# Review of a minibinder against an alphaproteobacterial nuclease

An arginine in a loop, flanked by an aspartate and a tyrosine, is the landmark of this site on a nuclease from Alphaproteobacteria.

Target sequence: MSTGGGPIARADTGDASSFTCPNPTVVDGDTLRCGATRVRLQGIDAPEMPGHCRQGRECAPGDPYASTDNLRRLVAGGALECRQTDTDRYGRAVALCSVGNVDLSCAQVRSGNAIRRYAPLNC

Starting minibinder, 81 residues: VKKVEIERIGRNSYEVVFPKSMSKERFMRELYRVLVRRFGPEIADRVPLEEIFREVVGNPLPDPEVNMFRLRLAEGRLWLI

A model of the two together, with the target as the first chain:
């Protein structure tokens, strides 16, 4: 009779949903596009392009062009496997994504192209 | 919407709304009070109130009257989604 929480189960299962992104397009060092869906890599913050770090905001340090290029390298030639954990205020999927066994959030942090921010990240 | 309001939207997820006309100082004061009431001072004290304001205002949604952002409770902290 009762479903495993009906609409509440969406909140309960809304902790994760899996999808494949066959042809990702990189937007910047922590954002990519999967078709019409924007995907924000969970747990990291990449350097902002020049002029995009508003005064008073604590922006991630580093080279935004290198960060973006590294993400492009990581996703080149491969489909992503993503686990979405949230939807942000812009409707972007906030997700942990991998190519093969390589988690993209961890790879960006490990290479110095993003910092840990916004969510716990197990690397 | 006339004040900072918070609503649970998932098991550990919350949505916060506040008017676009609200000053930074009023936002910080009201958000802190709301967070203390719901989560206690230990969690509320770790939330970067000013940084949240600047990020949300600097990346506005189309709604002409309201700002909105989301928080996730994880590992004893609130994280900006």
């Amino acid at each position: 009779m009762s479903t495993g929480g009906g609409p509440i189960a969406r909140a309960d299962t809304g902790d994760a949903s899996s999808f494949t992104c066959p042809n990702p397009t990189v937007v910047d060092g922590d954002t990519l596009r999967c078709g019409a869906t924007r995907v924000r890599l969970q747990g990291i913050d990449a350097p902002e392009m020049p002029g995009h770090c508003r005064q008073g905001r604590e922006c991630a340090p580093g080279d935004p062009y290198a960060s973006t290029d590294n993400l492009r390298r990581l996703v080149a030639g491969g489909a992503l496997e993503c686990r979405q954990t949230d939807t942000d205020r812009y409707g972007r999927a906030v997700a942990l994504c991998s190519v093969g066994n390589v988690d993209l959030s961890c790879a960006q942090v490990r290479s110095g192209n993003a910092i840990r921010r916004y969510a716990p990240l197990n690397c | 919407v006339k004040k900072v309001e918070i609503e649970r939207i998932g098991r550990n997820s919350y949505e916060v709304v506040f008017p676009k006309s609200m000053s930074k100082e009023r936002f910080m004061r009201e958000l802190y009070r709301v967070l203390v009431r719901r989560f206690g001072p230990e969690i509320a004290d770790r939330v970067p109130l000013e940084e949240i304001f600047r990020e949300v205002v600097g990346n506005p949604l189309p709604d002409p009257e309201v700002n909105m952002f989301r928080l996730r409770l994880a590992e004893g902290r609130l994280w900006l989604i």

That arginine is target Arg89, and binder Val56, Leu61 and Met68 rest against it. The binder's third helix faces target Arg57 and Arg117, while its strands meet target Asp86 and the stretch from Tyr118 to Pro120. Nothing here is measured: structures and binding effects alike are computed. Each variant makes its replacements in the incumbent, the best binder so far.

1. G10M+E55I is predicted to weaken binding. Binder Glu55 forms salt bridges with target Arg57 and Arg117 and a hydrogen bond to Tyr118, none of which an isoleucine side chain can make. Binder Gly10 has no stable contact, so the lost carboxylate is the likelier cause, though the variant cannot be placed reliably on the target.

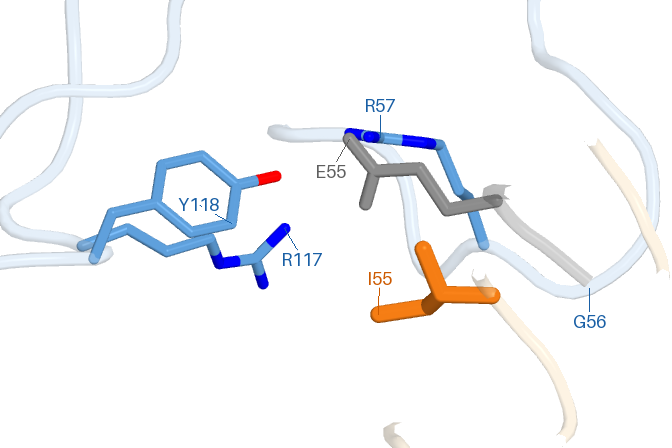
E55I beside target Arg57, Arg117 and Tyr118, with the old side chain gray, the new one orange and target residues blue. Here and below, any dashes link polar atoms that lie close in one sampled model; some don't hold up in repeat predictions, and the text doesn't count them.

2. E55L+A74G+L80I is expected to hurt badly, and its bound position is uncertain. Binder Ala74 and Leu80 only graze target Pro120 and Tyr118, respectively. Leucine at 55 removes the charge that suits the target's arginines, and glycine may also loosen the binder's third strand.

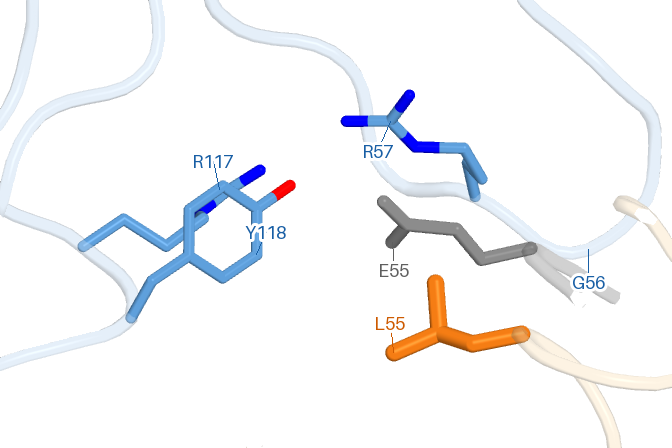
E55L with target Arg57, Arg117 and Tyr118.

3. R54E+V56A is expected to reduce affinity. In the incumbent, binder Arg54 lies against target Gly56, and binder Val56 against target Arg89. Alanine offers less surface to that arginine's aliphatic stem, but with no dependable model of the complex, this cannot be separated from the charge reversal.

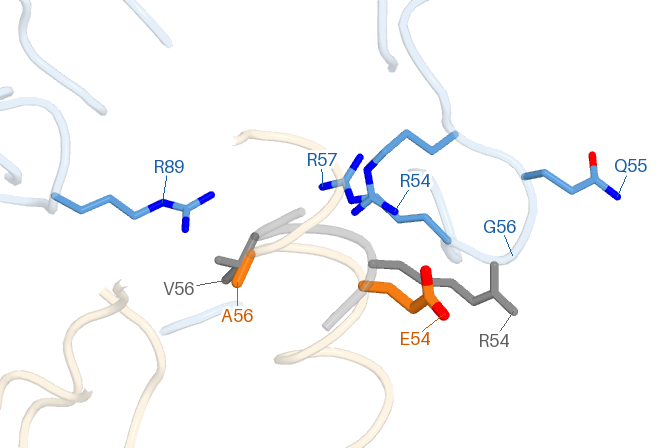
R54E+V56A with target Arg54, Gly56, Arg57 and Arg89.

4. With R11H+E55Q, binding is predicted to weaken, and no clear binding mode emerges. Binder Arg11 only brushes target Asp15. Glutamine keeps the size of binder Glu55 and can still form hydrogen bonds, which suggests that the charge itself matters beside target Arg57 and Arg117.

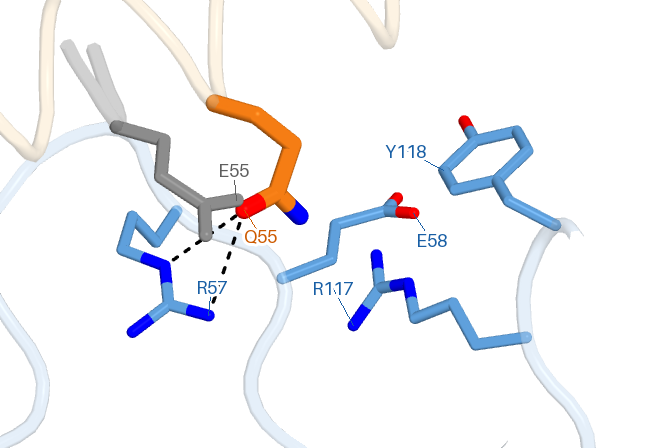
E55Q with target Arg57, Glu58, Arg117 and Tyr118.

5. R54Y+G58W+R72Y is predicted to weaken binding sharply. Tyrosine cannot keep the salt bridge from binder Arg72 to target Asp86. The other replacements put bulky rings where the binder helix approaches target Arg54 and Gly56. Lost charge and crowding are both plausible, but the new contacts are unresolved.

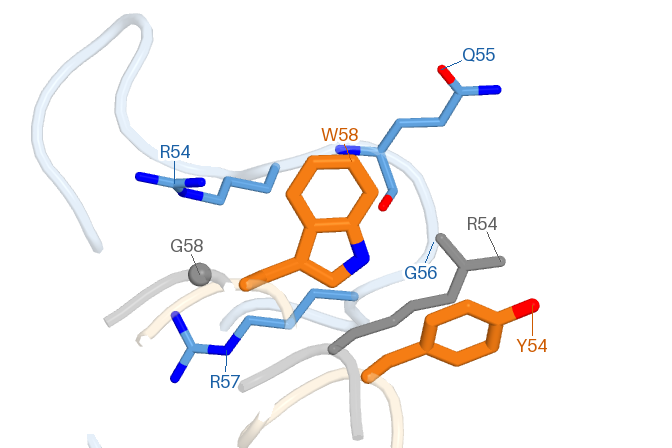
R54Y+G58W with target Arg54, Gln55, Gly56 and Arg57.

6. E51L+L61K is expected to hurt and yields no trustworthy complex. Removing binder Glu51 gives up a salt bridge to target Arg117, along with a close approach to the like-charged target Glu58. Binder Leu61 nestles against target Arg89 and Tyr90, where lysine would bring a probably unwelcome positive charge.

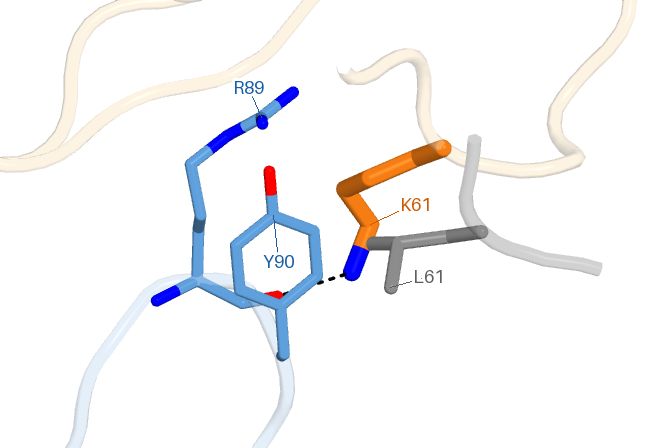
L61K with target Arg89 and Tyr90.

7. For E55Q+L61T+E75Y, reduced affinity is expected. The variant neutralizes binder Glu55, shortens the side chain lying on target Arg89 and Tyr90, and puts a ring by target Pro120. Its placement is doubtful, though the result fits a need for charge at 55.

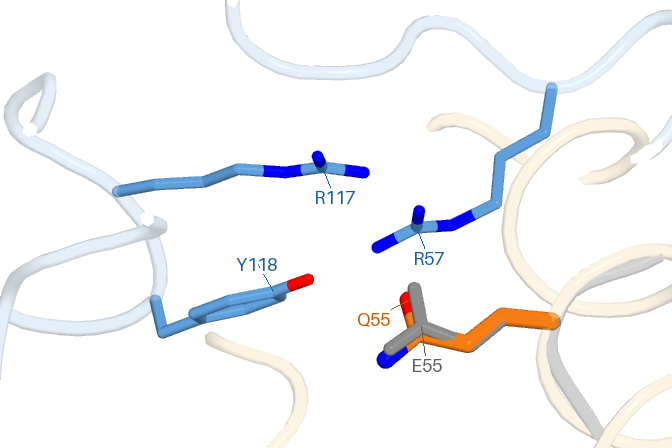
E55Q overlaid on the incumbent's pose, with target Arg57, Arg117 and Tyr118.

8. E51Y+R70S+E75I is expected to reduce affinity greatly. Binder Arg70 donates hydrogen bonds to the backbone of target Thr87 and Asp88, which serine is probably too short to reach. The salt bridge from binder Glu51 is also forfeited, and without a reliable structure no single cause stands out.

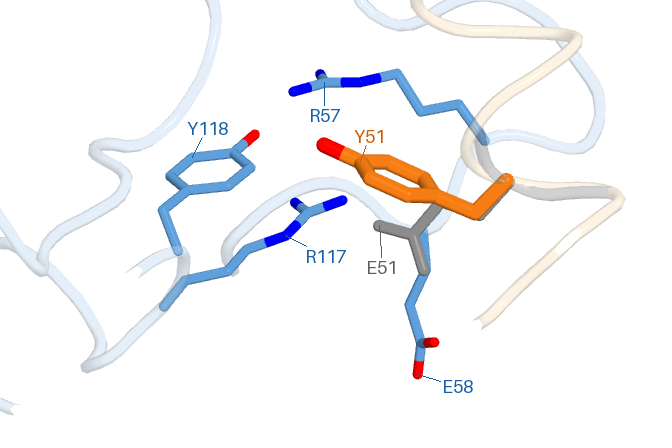
E51Y overlaid on the incumbent's pose, with target Glu58, Arg117 and Tyr118.

9. E55K+R70Y+I81V is predicted to weaken binding severely, leaving the binder's position unsettled. Lysine at 55 would face target Arg57 and Arg117, presumably turning attraction into repulsion. The variant also replaces binder Arg70, with its bonds to the target backbone, and trims binder Ile81, which rests on target Asp86 and Asp88.

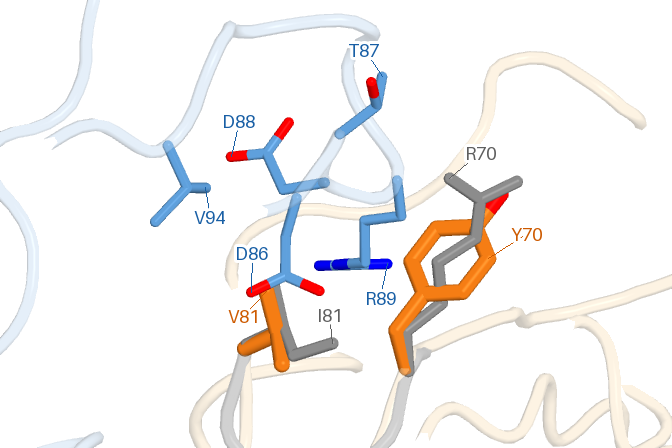
R70Y+I81V overlaid on the incumbent's pose, with target Asp86, Thr87, Asp88 and Arg89.

10. E51R+R70H+L80F is predicted to leave binding about the same. Binder His70 keeps a hydrogen bond to the backbone of target Thr87, and binder Phe80 settles against target Tyr118, which leucine only grazed. However, binder Arg51 puts like charge near target Arg117, and binder positions 70 and 81 lose their contacts with target Asp88. Gains and losses may cancel, and the starting design remains the incumbent.

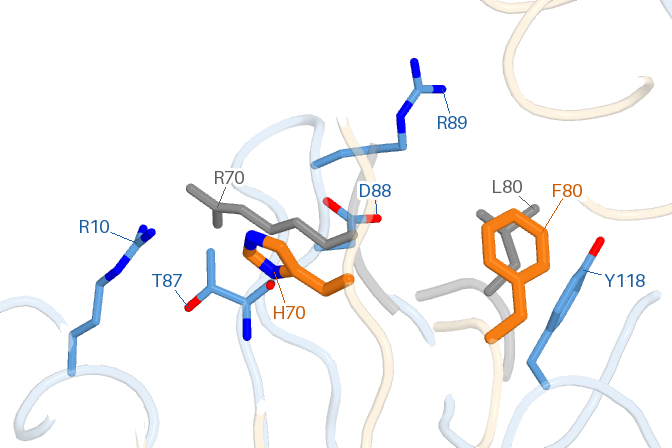
R70H+L80F with target Thr87, Asp88 and Tyr118.

11. L49F+N67D is predicted to strengthen binding greatly and becomes the incumbent. Binder Asn67, in the third strand, has no lasting contact, whereas the similarly sized Asp67 forms a salt bridge with target Arg89. Binder Asn59 gains packing against target Arg54 and loses a backbone hydrogen bond to target Tyr90. Giving Arg89 a countercharge is the likeliest explanation, although binder Phe49, which makes no steady target contact, could contribute through the fold.

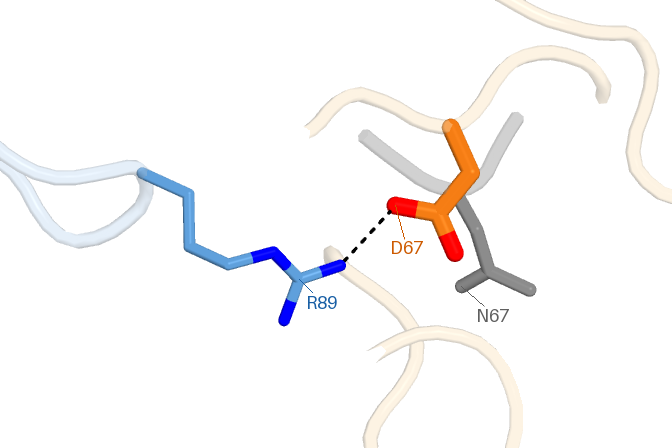
N67D with target Arg89.

12. E55Y+R72E is expected to hurt severely, and no convincing complex results. In the incumbent, binder Glu55 still pairs with target Arg57 and Arg117, while binder Arg72 pairs with target Asp86 and bonds to the backbone of target Thr85. Tyrosine removes the helix's charge at 55, and glutamate at 72 probably repels Asp86.

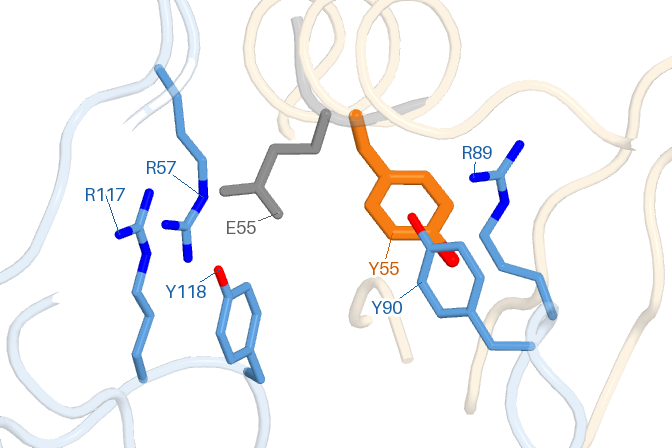
E55Y overlaid on the incumbent's pose, with target Arg57, Arg117 and Tyr118.

13. With E55A+E75Q, affinity is expected to be much reduced, and the bound arrangement is unclear. Alanine can reproduce neither the polar bonds of binder Glu55 nor its packing against target Arg57 and Tyr118. The replacement beside target Pro120 is conservative, so suspicion again falls on position 55.

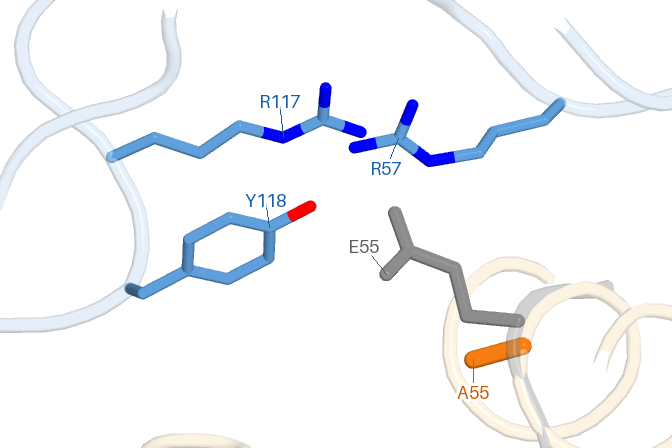
E55A overlaid on the incumbent's pose, with target Arg57, Arg117 and Tyr118.

14. R11L+M28E+M68F is expected to enhance affinity and is carried forward. Binder Arg11 has no stable contact in the incumbent, but Leu11 lies against target Asp12 and makes a backbone hydrogen bond to target Asp15. Binder Phe68 keeps methionine's packing and backbone bond with target Arg89, and binder Glu28 stays out of steady contact. Binder Glu51 trades its salt bridge with target Arg117 for packing against Tyr118. The newly engaged loop may explain the gain, but no replacement is tested alone.

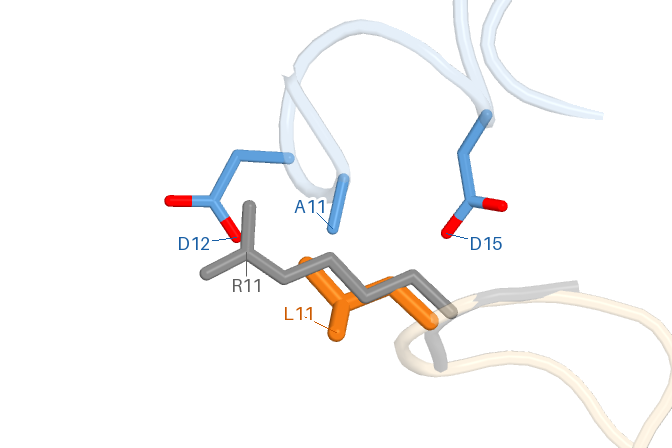
R11L with target Ala11, Asp12 and Asp15.

15. L11V+E51K is predicted to weaken binding sharply. Binder Val11 loses hold of target Asp12 and Asp15, and binder Lys51 exchanges packing against target Tyr118 for like charge near Arg117. Binder Ser13 gains a hydrogen bond to target Asp86. Since variant 10 tolerates arginine at 51, repulsion alone seems insufficient, and the disengaged loop probably contributes.

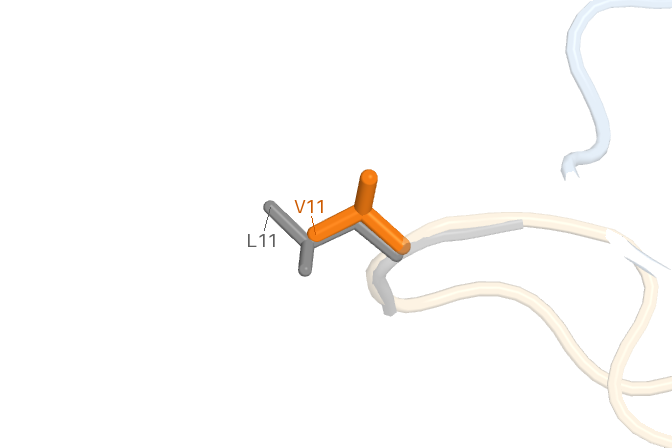
L11V, with the incumbent overlaid on the variant's pose.

16. L11P+R54E is expected to make little difference, so the incumbent stands. Binder Pro11 keeps the loop in touch by resting on target Asp15. Binder Glu54 loses arginine's hydrogen bond to the backbone of target Gly56 and only skims that loop, while binder Gly58 gains a backbone bond to target Arg54. This tolerance hints that V56A is the costlier replacement in variant 3, though the backgrounds differ.

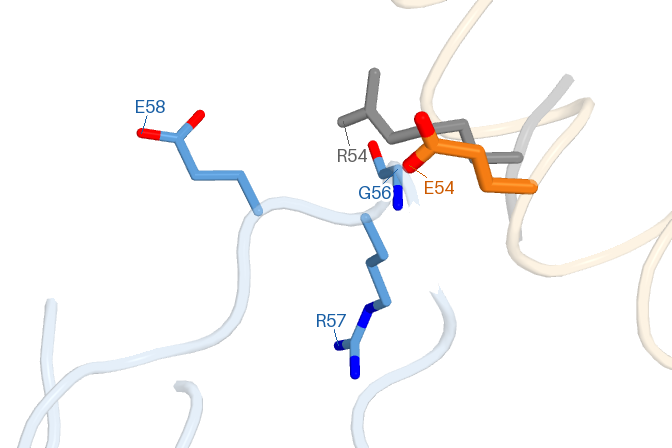
R54E with target Gly56, Arg57 and Glu58.

17. N12A+L61F is expected to reduce affinity greatly. Alanine loses the faint contact between binder Asn12 and target Asp15. The binder shifts: its Phe61 meets target Pro7 in place of Arg89 and Tyr90, and its Glu15 bonds to the backbone of target Ala9. The rigid ring may fit poorly in the space that leucine fills.

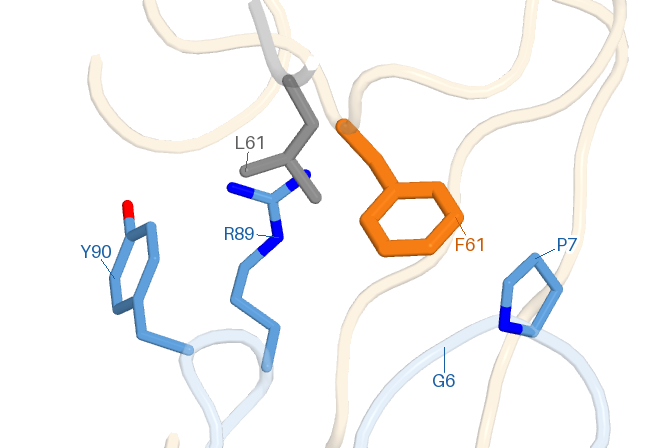
L61F with target Gly6, Pro7, Arg89 and Tyr90.

The best design overall is variant 14, which carries R11L+M28E+L49F+N67D+M68F. It is predicted to bind far more strongly than the starting design, and its interface is modelled with confidence.

Final sequence: VKKVEIERIGLNSYEVVFPKSMSKERFERELYRVLVRRFGPEIADRVPFEEIFREVVGNPLPDPEVDFFRLRLAEGRLWLI

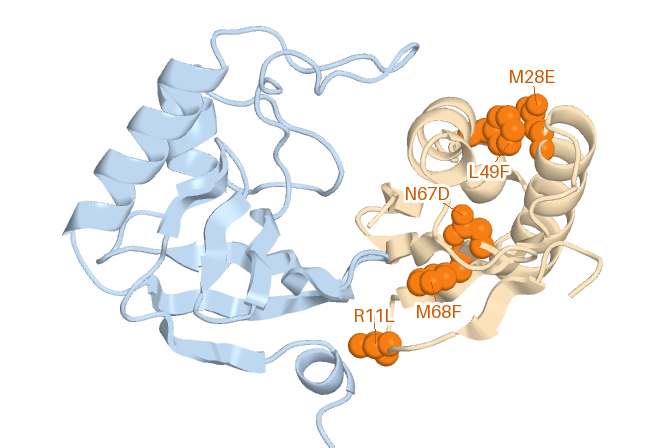
The final complex, with the target pale blue, the binder pale orange and side chains that differ from the start as orange spheres.

The predictions favor a binder that surrounds target Arg89, with an acid at 67, aliphatic side chains at 56 and 61, methionine or phenylalanine at 68, and backbone hydrogen bonds at 59 and 68. They also favor complementary charges elsewhere: binder Glu55 facing target Arg57 and Tyr118, and binder Arg72 facing target Asp86 and, in the final design, Asp15. Every variant that replaces either is predicted to lose affinity, though each carries other replacements too.

At the edges, leucine or perhaps proline at binder position 11 engages the target helix around Asp15, and arginine or histidine at 70 reaches the backbone of target Thr87. Binder Trp79 covers target Tyr118 to Pro120 but is never varied, while binder positions 51 and 54 tolerate charge reversal in some combinations. The predictions argue against neutral or positive residues at 55, loss of the positive charge at 72, and polar or aromatic replacements for binder Leu61.